Q: The target is ribosomal-protein-alanine N-acetyltransferase from Candidatus Glassbacteria: MPPKESRQRRKLKVKVVPLAMEHLDAVMEIEQEAFTTPWLRDSFVKLLENPATINFVALNAGRVVGYSCTWFVIDSAELGNIAVSSACQGQGVGRCLMDITMRACRRQNVESLFLEVRSSNSRAVELYEHYGFSSIGLRPGYYSDPREDALIMKLKL

The starting minibinder is: MERELIAEYRREYKGRIYIIEIYREGDLYIVIVKLEGEDKPLEEFEFNPADIERFIRFADNQDENFERIK

Backbone model:
């Protein structure tokens, strides 16, 4: 038994592929689980039809366990959505999605990547800071259920 | 169906000037990216009403990059 892997949450084996229509039912299930104000299914459909977006799913044994949605304009991009199934959190899925998203942004010559996050979400903020994001502002009362400020973060690629 | 221009941004990048136009067309929003002085779009994509608010906030957050002109 590998002692380090058993004591530190095991990394889940995932294959990251482009998000496609066939994944949307599973994506919506995770979205409704993860967020109190989830995106509409039609919002994901619109992103898939948009050539200025880069969208991924993480698959474990053929099951969708996470996803990311990013859109870009000229030299800027926004990570508009990222989520991991609650059963699979803390097992490296979010990092896999972030890593491939950043590589895709670099291939598109994106120089700045933006995101918004609940100011109370310390784990997400720490993860983003680990990737080199820094806070550039705050939007008071941006989120609902509960009402909460958004931290605006930027990464220079 | 006619388009109404609701927002416009200008971005100078690597010696080129880009225009980002946001139109309302019925229940949808159209974002067009083009070079200044050219009518042919470089990119065109649609948002529903809930999603265009996120795009506009993103564009407004680009204080040093995207100059809002409408």
């Amino acid at each position: 038994m590998p002692p380090k892997e058993s004591r530190q949450r095991r990394k889940l084996k995932v294959k990251v592929v482009p998000l496609a229509m066939e994944h949307l039912d599973a994506v919506m299930e995770i979205e409704q689980e993860a967020f109190t104000t989830p995106w509409l299914r039609d919002s994901f459909v619109k992103l898939l039809e948009n050539p200025a977006t880069i969208n991924f799913v993480a698959l474990n044994a053929g099951r969708v366990v996470g996803y990311s949605c990013t859109w870009f304009v000229i030299d800027s991009a926004e990570l508009g959505n990222i989520a991991v199934s609650s059963a699979c959190q803390g097992q490296g899925v979010g990092r896999c999605l972030m890593d491939i998203t950043m590589r895709a942004c670099r291939r598109q010559n994106v120089e700045s990547l933006f995101l918004e996050v609940r100011s109370s979400n310390s784990r997400a903020v720490e993860l983003y800071e680990h990737y080199g994001f820094s806070s550039i502002g705050l939007r008071p009362g941006y989120y609902s259920d509960p009402r909460e400020d958004a931290l605006i973060m930027k990464l220079k690629l | 169906m006619e388009r109404e221009l609701i927002a416009e941004y200008r971005r100078e990048y690597k010696g080129r000037i880009y225009i980002i136009e946001i139109y309302r067309e019925g229940d949808l929003y159209i974002v067009i990216v083009k070079l200044e002085g050219e009518d042919k779009p470089l990119e065109e994509f649609e948002f529903n009403p809930a999603d265009i608010e996120r795009f506009i906030r993103f564009a407004d957050n680009q204080d040093e990059n995207f100059e809002r002109i409408k």

A: Every structure and outcome here is computed, with no experimental confirmation.

Q: The first round mutates the binder with K14I, V33L, F45A and E46K. How does predicted affinity change?

A: It falls sharply. In the parent, V33 rests on target I74 and F45 on target N50, while K14 and E46 graze target E111 and K46. The variant has no reliable pose, and no single mutation can be blamed.

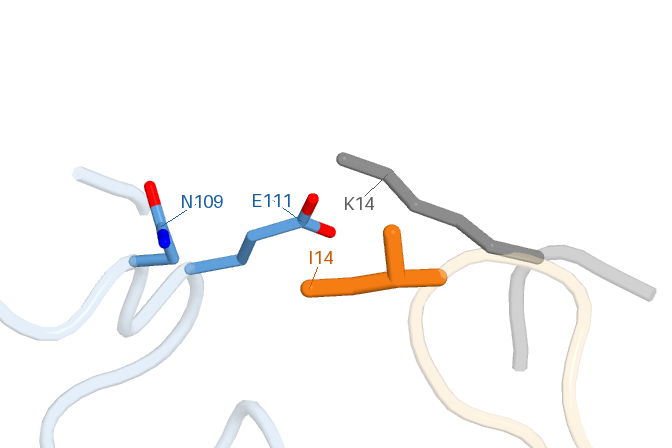
K14I is overlaid on the parent's pose, with the old side chain gray, the new one orange, and target N109 and E111 blue. Here and below, any dashes link polar atoms that lie close in one sampled model; the text goes by what most predictions agree on, which may be fewer bonds.

Q: Do I20Y and N61E leave binding unchanged?

A: No, predicted binding drops steeply. The parent's I20 sits against target V73 and I74, and its N61 hydrogen-bonds to target R139 and touches I152. Where the replacements settle is uncertain.

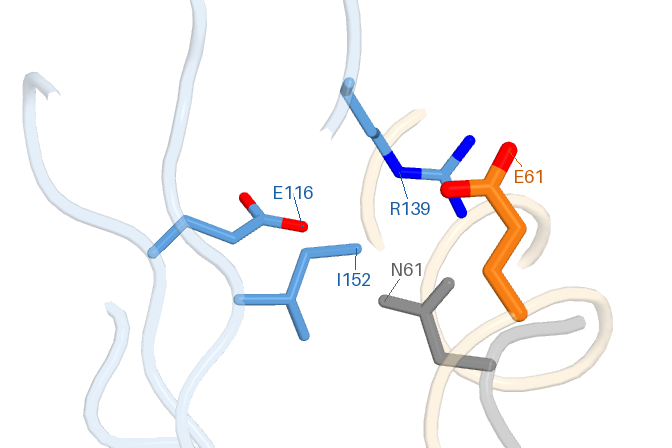
N61E is overlaid on the parent's pose near target E116, R139 and I152.

Q: Does F47W cost any binding?

A: Yes, the predicted loss is large. Binder F47, on strand 4, only brushes target N50. With no dependable pose for the variant, the contacts leave this unexplained.

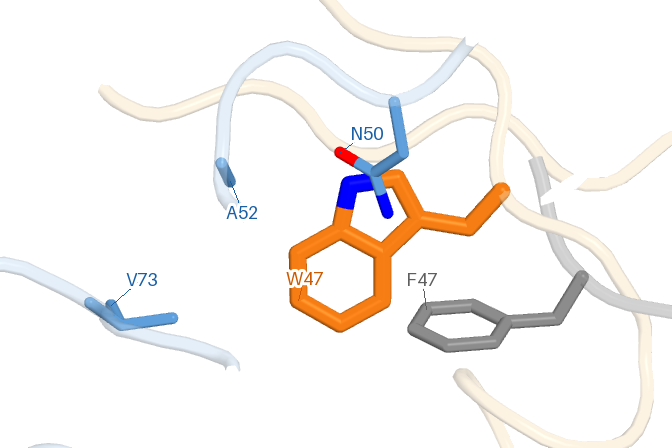
F47W is shown with target N50, A52 and V73.

Q: Is D51N with Q62I a gain or a loss?

A: A heavy predicted loss, with no clear docking. In the parent, D51 hydrogen-bonds to target S43, and Q62 bonds to target S76 while touching F114. Isoleucine cannot make that side-chain bond, which may contribute.

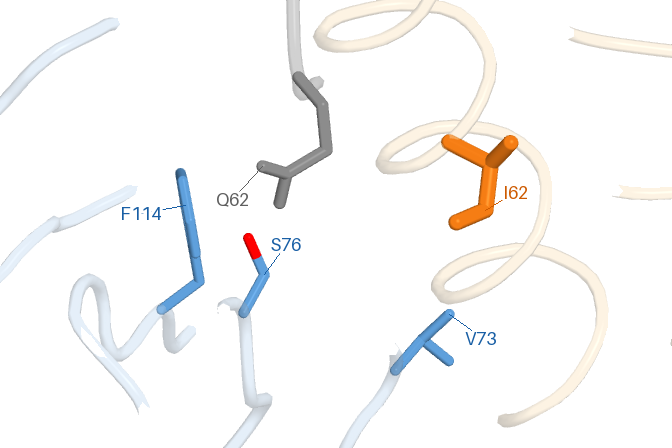
Q62I is overlaid on the parent's pose near target V73, S76 and F114.

Q: What do N61Y and F66L do to affinity?

A: Predicted affinity falls. Y61 still touches target I152 but lacks the hydrogen bond to R139, and the smaller L66 loses target V73. A new bond from binder N48 to target D42 does not compensate.

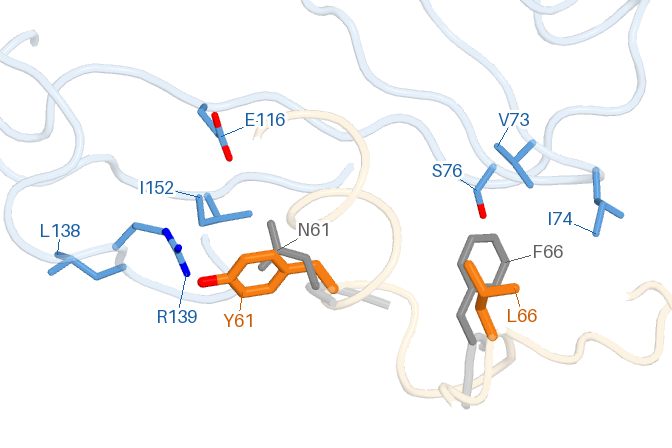
N61Y and F66L appear with target V73, R139 and I152.

Q: Is binding the same after E43S, E44Y, N48P and F58Y?

A: No, modelled binding goes down. Proline removes the hydrogen bond to target S43. Y58 bonds to the backbone of target S76 but gives up W71. These losses may outweigh additions such as Y44's backbone bond with target N50.

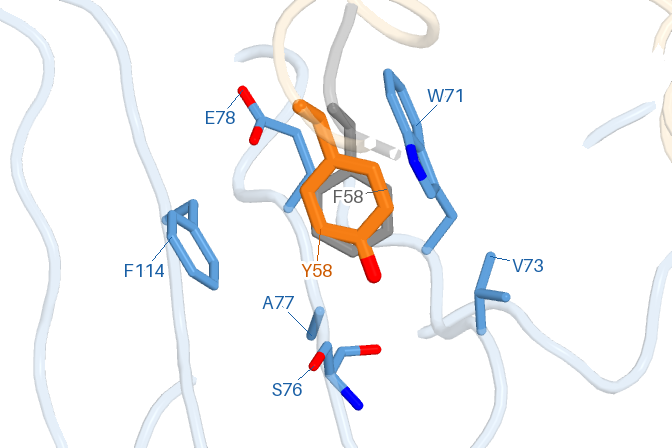
F58Y is shown among target W71, S76 and F114.

Q: Is there a price for Y13R, F45T, F55H and N65S?

A: Yes, much predicted binding is lost, along with any trustworthy pose. The parent sets Y13 against target I74, D75 and E111, F45 against target N50, and F55 against target W71 and V73; its N65 hardly engages. Replacing those rings with more polar groups plausibly weakens packing.

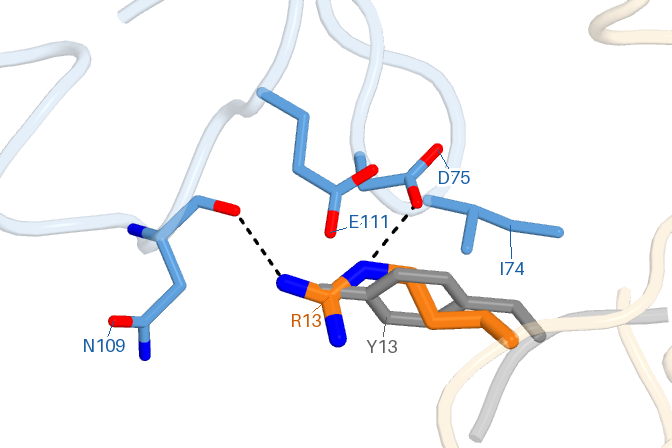
Y13R appears beside target I74, D75 and E111.

Q: Does R54E help or hurt?

A: It is predicted to hurt badly, leaving no settled pose. Binder R54, on the helix, lies against target W39. Glutamate is shorter and reverses the charge, perhaps unfavorably near target E116.

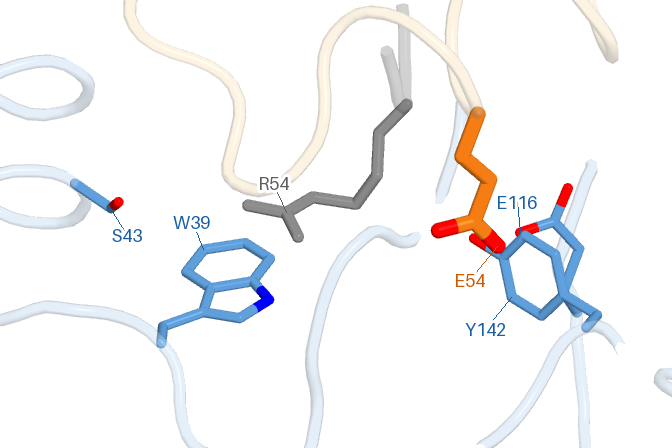
R54E is overlaid on the parent's pose near target W39 and E116.

Q: Describe the effect of F58I.

A: Predicted affinity plunges, and placement becomes uncertain. Binder F58 nestles among target W71, V73, S76, A77, E78 and F114. A smaller, branched side chain probably cannot cover that surface as the flat ring does.

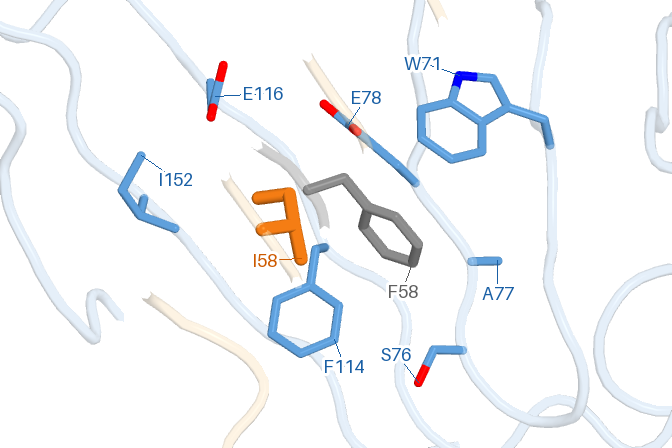
F58I is shown among target W71, A77, E78 and F114.

Q: Does E43Q leave binding unchanged?

A: No, predicted binding rises greatly, and this variant replaces the starting design as parent. E43 only skims target P51, whereas Q43 touches target A52 and hydrogen-bonds to the backbone of F72 and I74. An amide can donate hydrogen bonds where a carboxylate cannot, a likely advantage here. Neighboring binder E44 also gains a backbone bond with target N50, and binder F45 reaches target V73.

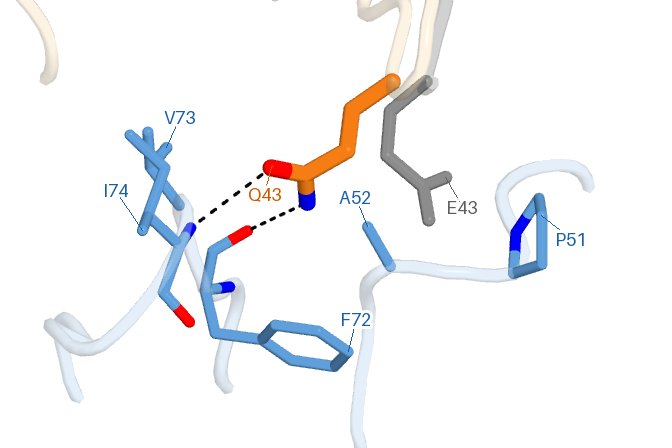
E43Q appears with target A52, F72 and I74.

Q: Does E46D cost anything?

A: Yes, predicted binding weakens. Binder E46 forms a salt bridge with target K46, which the shorter aspartate scarcely reaches. Along the same strand, Q43 loses target A52 and its bond to I74, and E44 loses its bond with target N50.

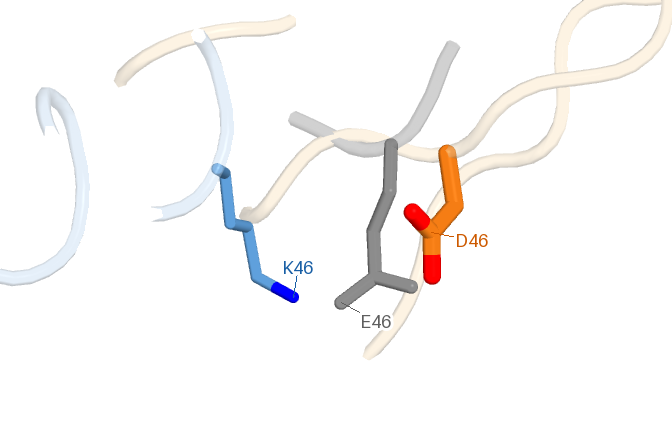
E46D is shown with target K46.

Q: Is V33F with Q43S a gain or a loss?

A: A large predicted loss. F33 adds target V73 to its I74 contact, but S43 holds nothing steadily, and binder E44, F45 and E46 all shed interactions. Serine may be too short to anchor this strand, though its effect is not isolated.

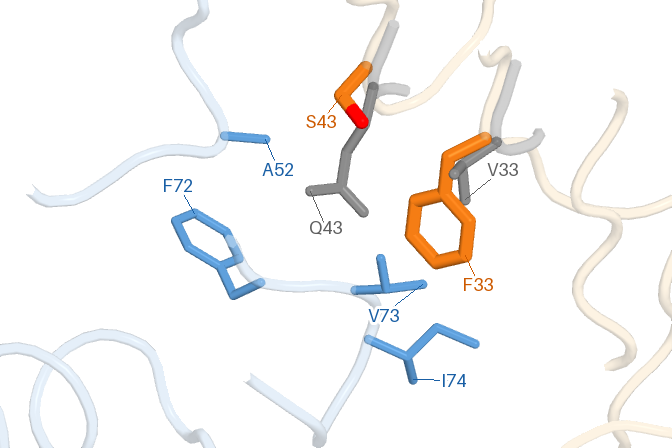
Q43S and V33F appear with target A52, F72, V73 and I74.

Q: How does affinity respond to A50Q?

A: Predicted affinity holds steady, so the parent stays. Glutamine reaches target L40 where alanine has no lasting contact, but that brings no clear benefit.

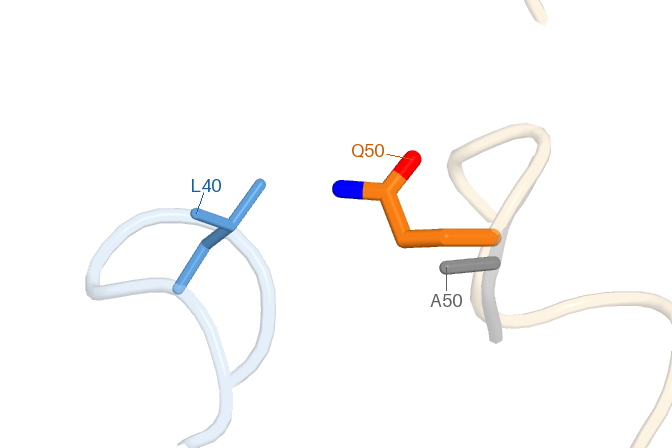
A50Q is shown beside target L40.

Q: Is binding unchanged by D51Y, R54E, R57K and Q62T?

A: No, predicted binding falls drastically, with no credible pose. In this parent, R54 forms salt bridges with target E78 and E116, and R57 also pairs with E116. Binder D51 and Q62 bond to target S43 and S76. Charge repulsion at position 54 would fit the earlier R54E round, though the other mutations may contribute.

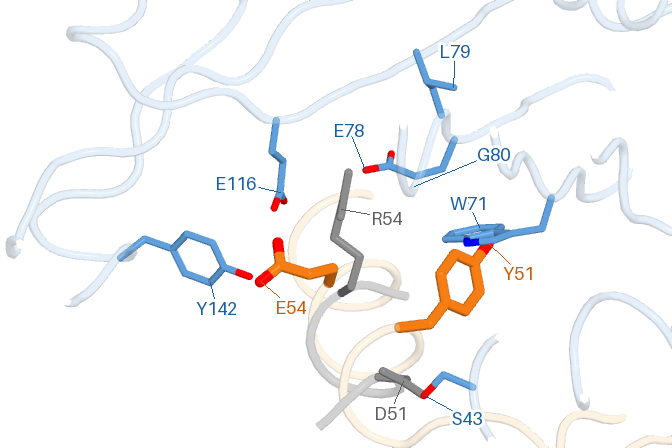
R54E and D51Y are overlaid on the parent's pose near target S43, E78 and E116.

Q: Do F47W, A50Q, D51L and N65F cost binding?

A: No, predicted binding improves, and all are carried forward. W47 now lies against target W71. Q50 hydrogen-bonds to target S43 and the backbone of P38 and L40. L51 trades aspartate's bond to target S43 for packing on W39, S43, K46 and L47, while F65 just grazes target K154. Binder Q43 loses its backbone bonds to the target.

Alone, on earlier parents, F47W is harmful and A50Q neutral, so context seems to matter. Perhaps Q50 takes over the polar role while L51 covers hydrophobic surface.

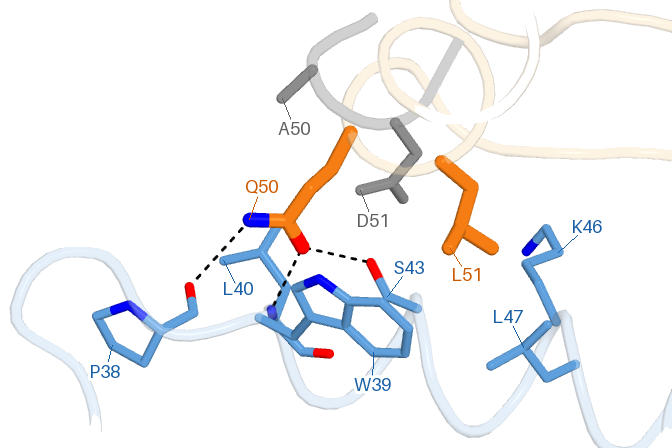
D51L and A50Q appear with target P38, W39, L40, S43 and L47.

Q: Are I20V and A59L a gain or a loss?

A: A predicted gain, giving a new parent. V20 touches target V73 less than isoleucine does, and position 59 has no steady target contact either way, so their own contacts do not explain it. The effect may be indirect, as binder F58 picks up target F114 and binder F66 picks up target I74.

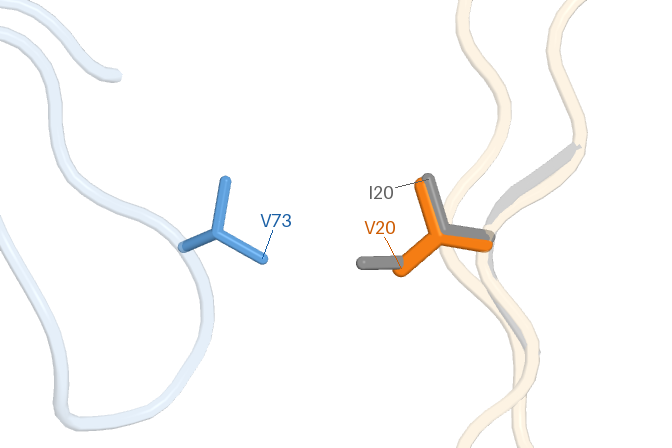
I20V is shown beside target V73.

Q: What does E46D do on this parent?

A: Predicted affinity stays about level, and E46 is kept. Here glutamate only packs against target K46, while aspartate forms a salt bridge. Unlike in the earlier round, there is no bridge to lose, which may explain the tolerance.

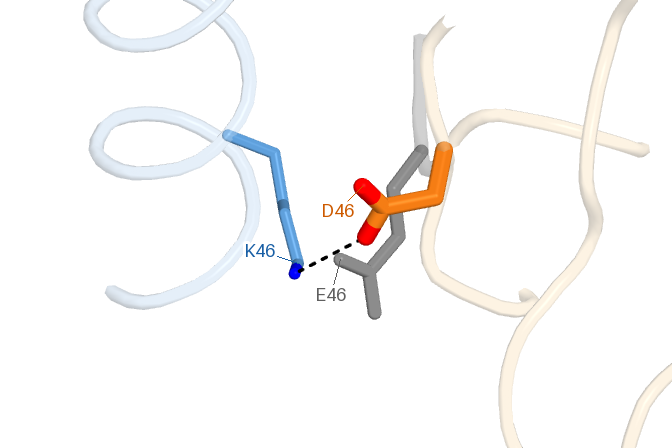
E46D appears alongside target K46.

Q: Does L28E leave binding unchanged?

A: Yes, predicted binding is about the same, and L28 stays. Leucine brushes target K46; glutamate makes a salt bridge with it but also approaches target D42. Attraction and repulsion may cancel.

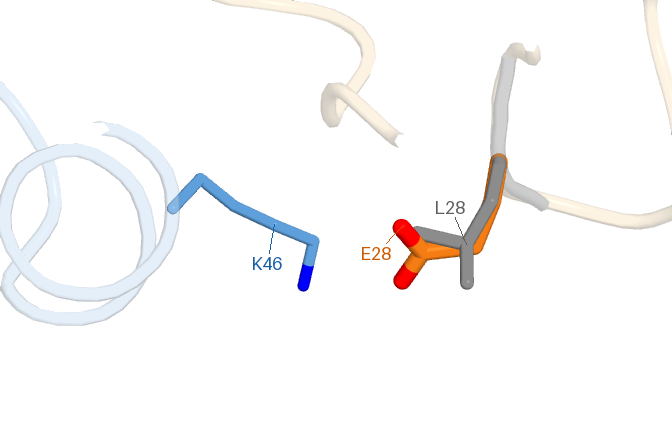
L28E is shown with target K46.

Q: Which design comes out best overall?

A: The one carrying I20V, E43Q, F47W, A50Q, D51L, A59L and N65F, with a confidently modelled interface and far better predicted binding than the start: MERELIAEYRREYKGRIYIVEIYREGDLYIVIVKLEGEDKPLQEFEWNPQLIERFIRFLDNQDEFFERIK

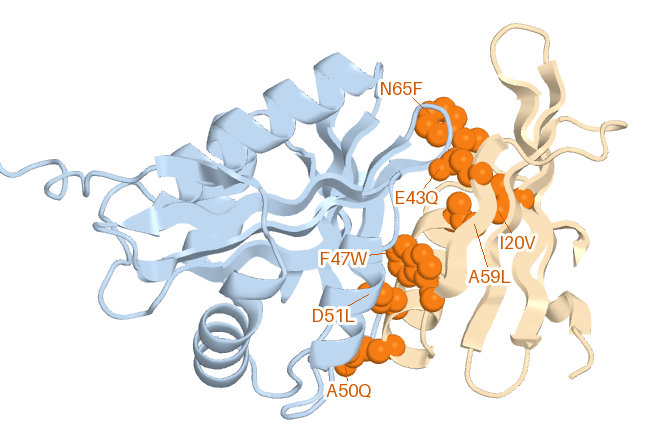
The final complex shows the target in pale blue and the binder in pale orange, with side chains changed from the start as orange spheres.

Q: What does this target want from a binder?

A: The predictions favor aromatic rings at binder positions 55 and 58 against target W71 and V73, with Y13 and F66 covering target I74. They favor arginine at 54 facing target E78 and E116, and hydrogen-bonding amides at 61 and 62 for target R139 and S76. Of these, only F58 and R54 are tested singly.

Glutamine at binder position 43 brings a large predicted gain, although its bonds do not persist. Binder W47, Q50, L51 and F65 are favored as a group, with Q50 and L51 meeting the patch around target W39 and S43; binder V20 and L59 are favored as a pair.

The predictions argue against glutamate at 54, isoleucine at 58, F47W by itself, and stripping several interface rings at once. An added contact or salt bridge does not guarantee a gain.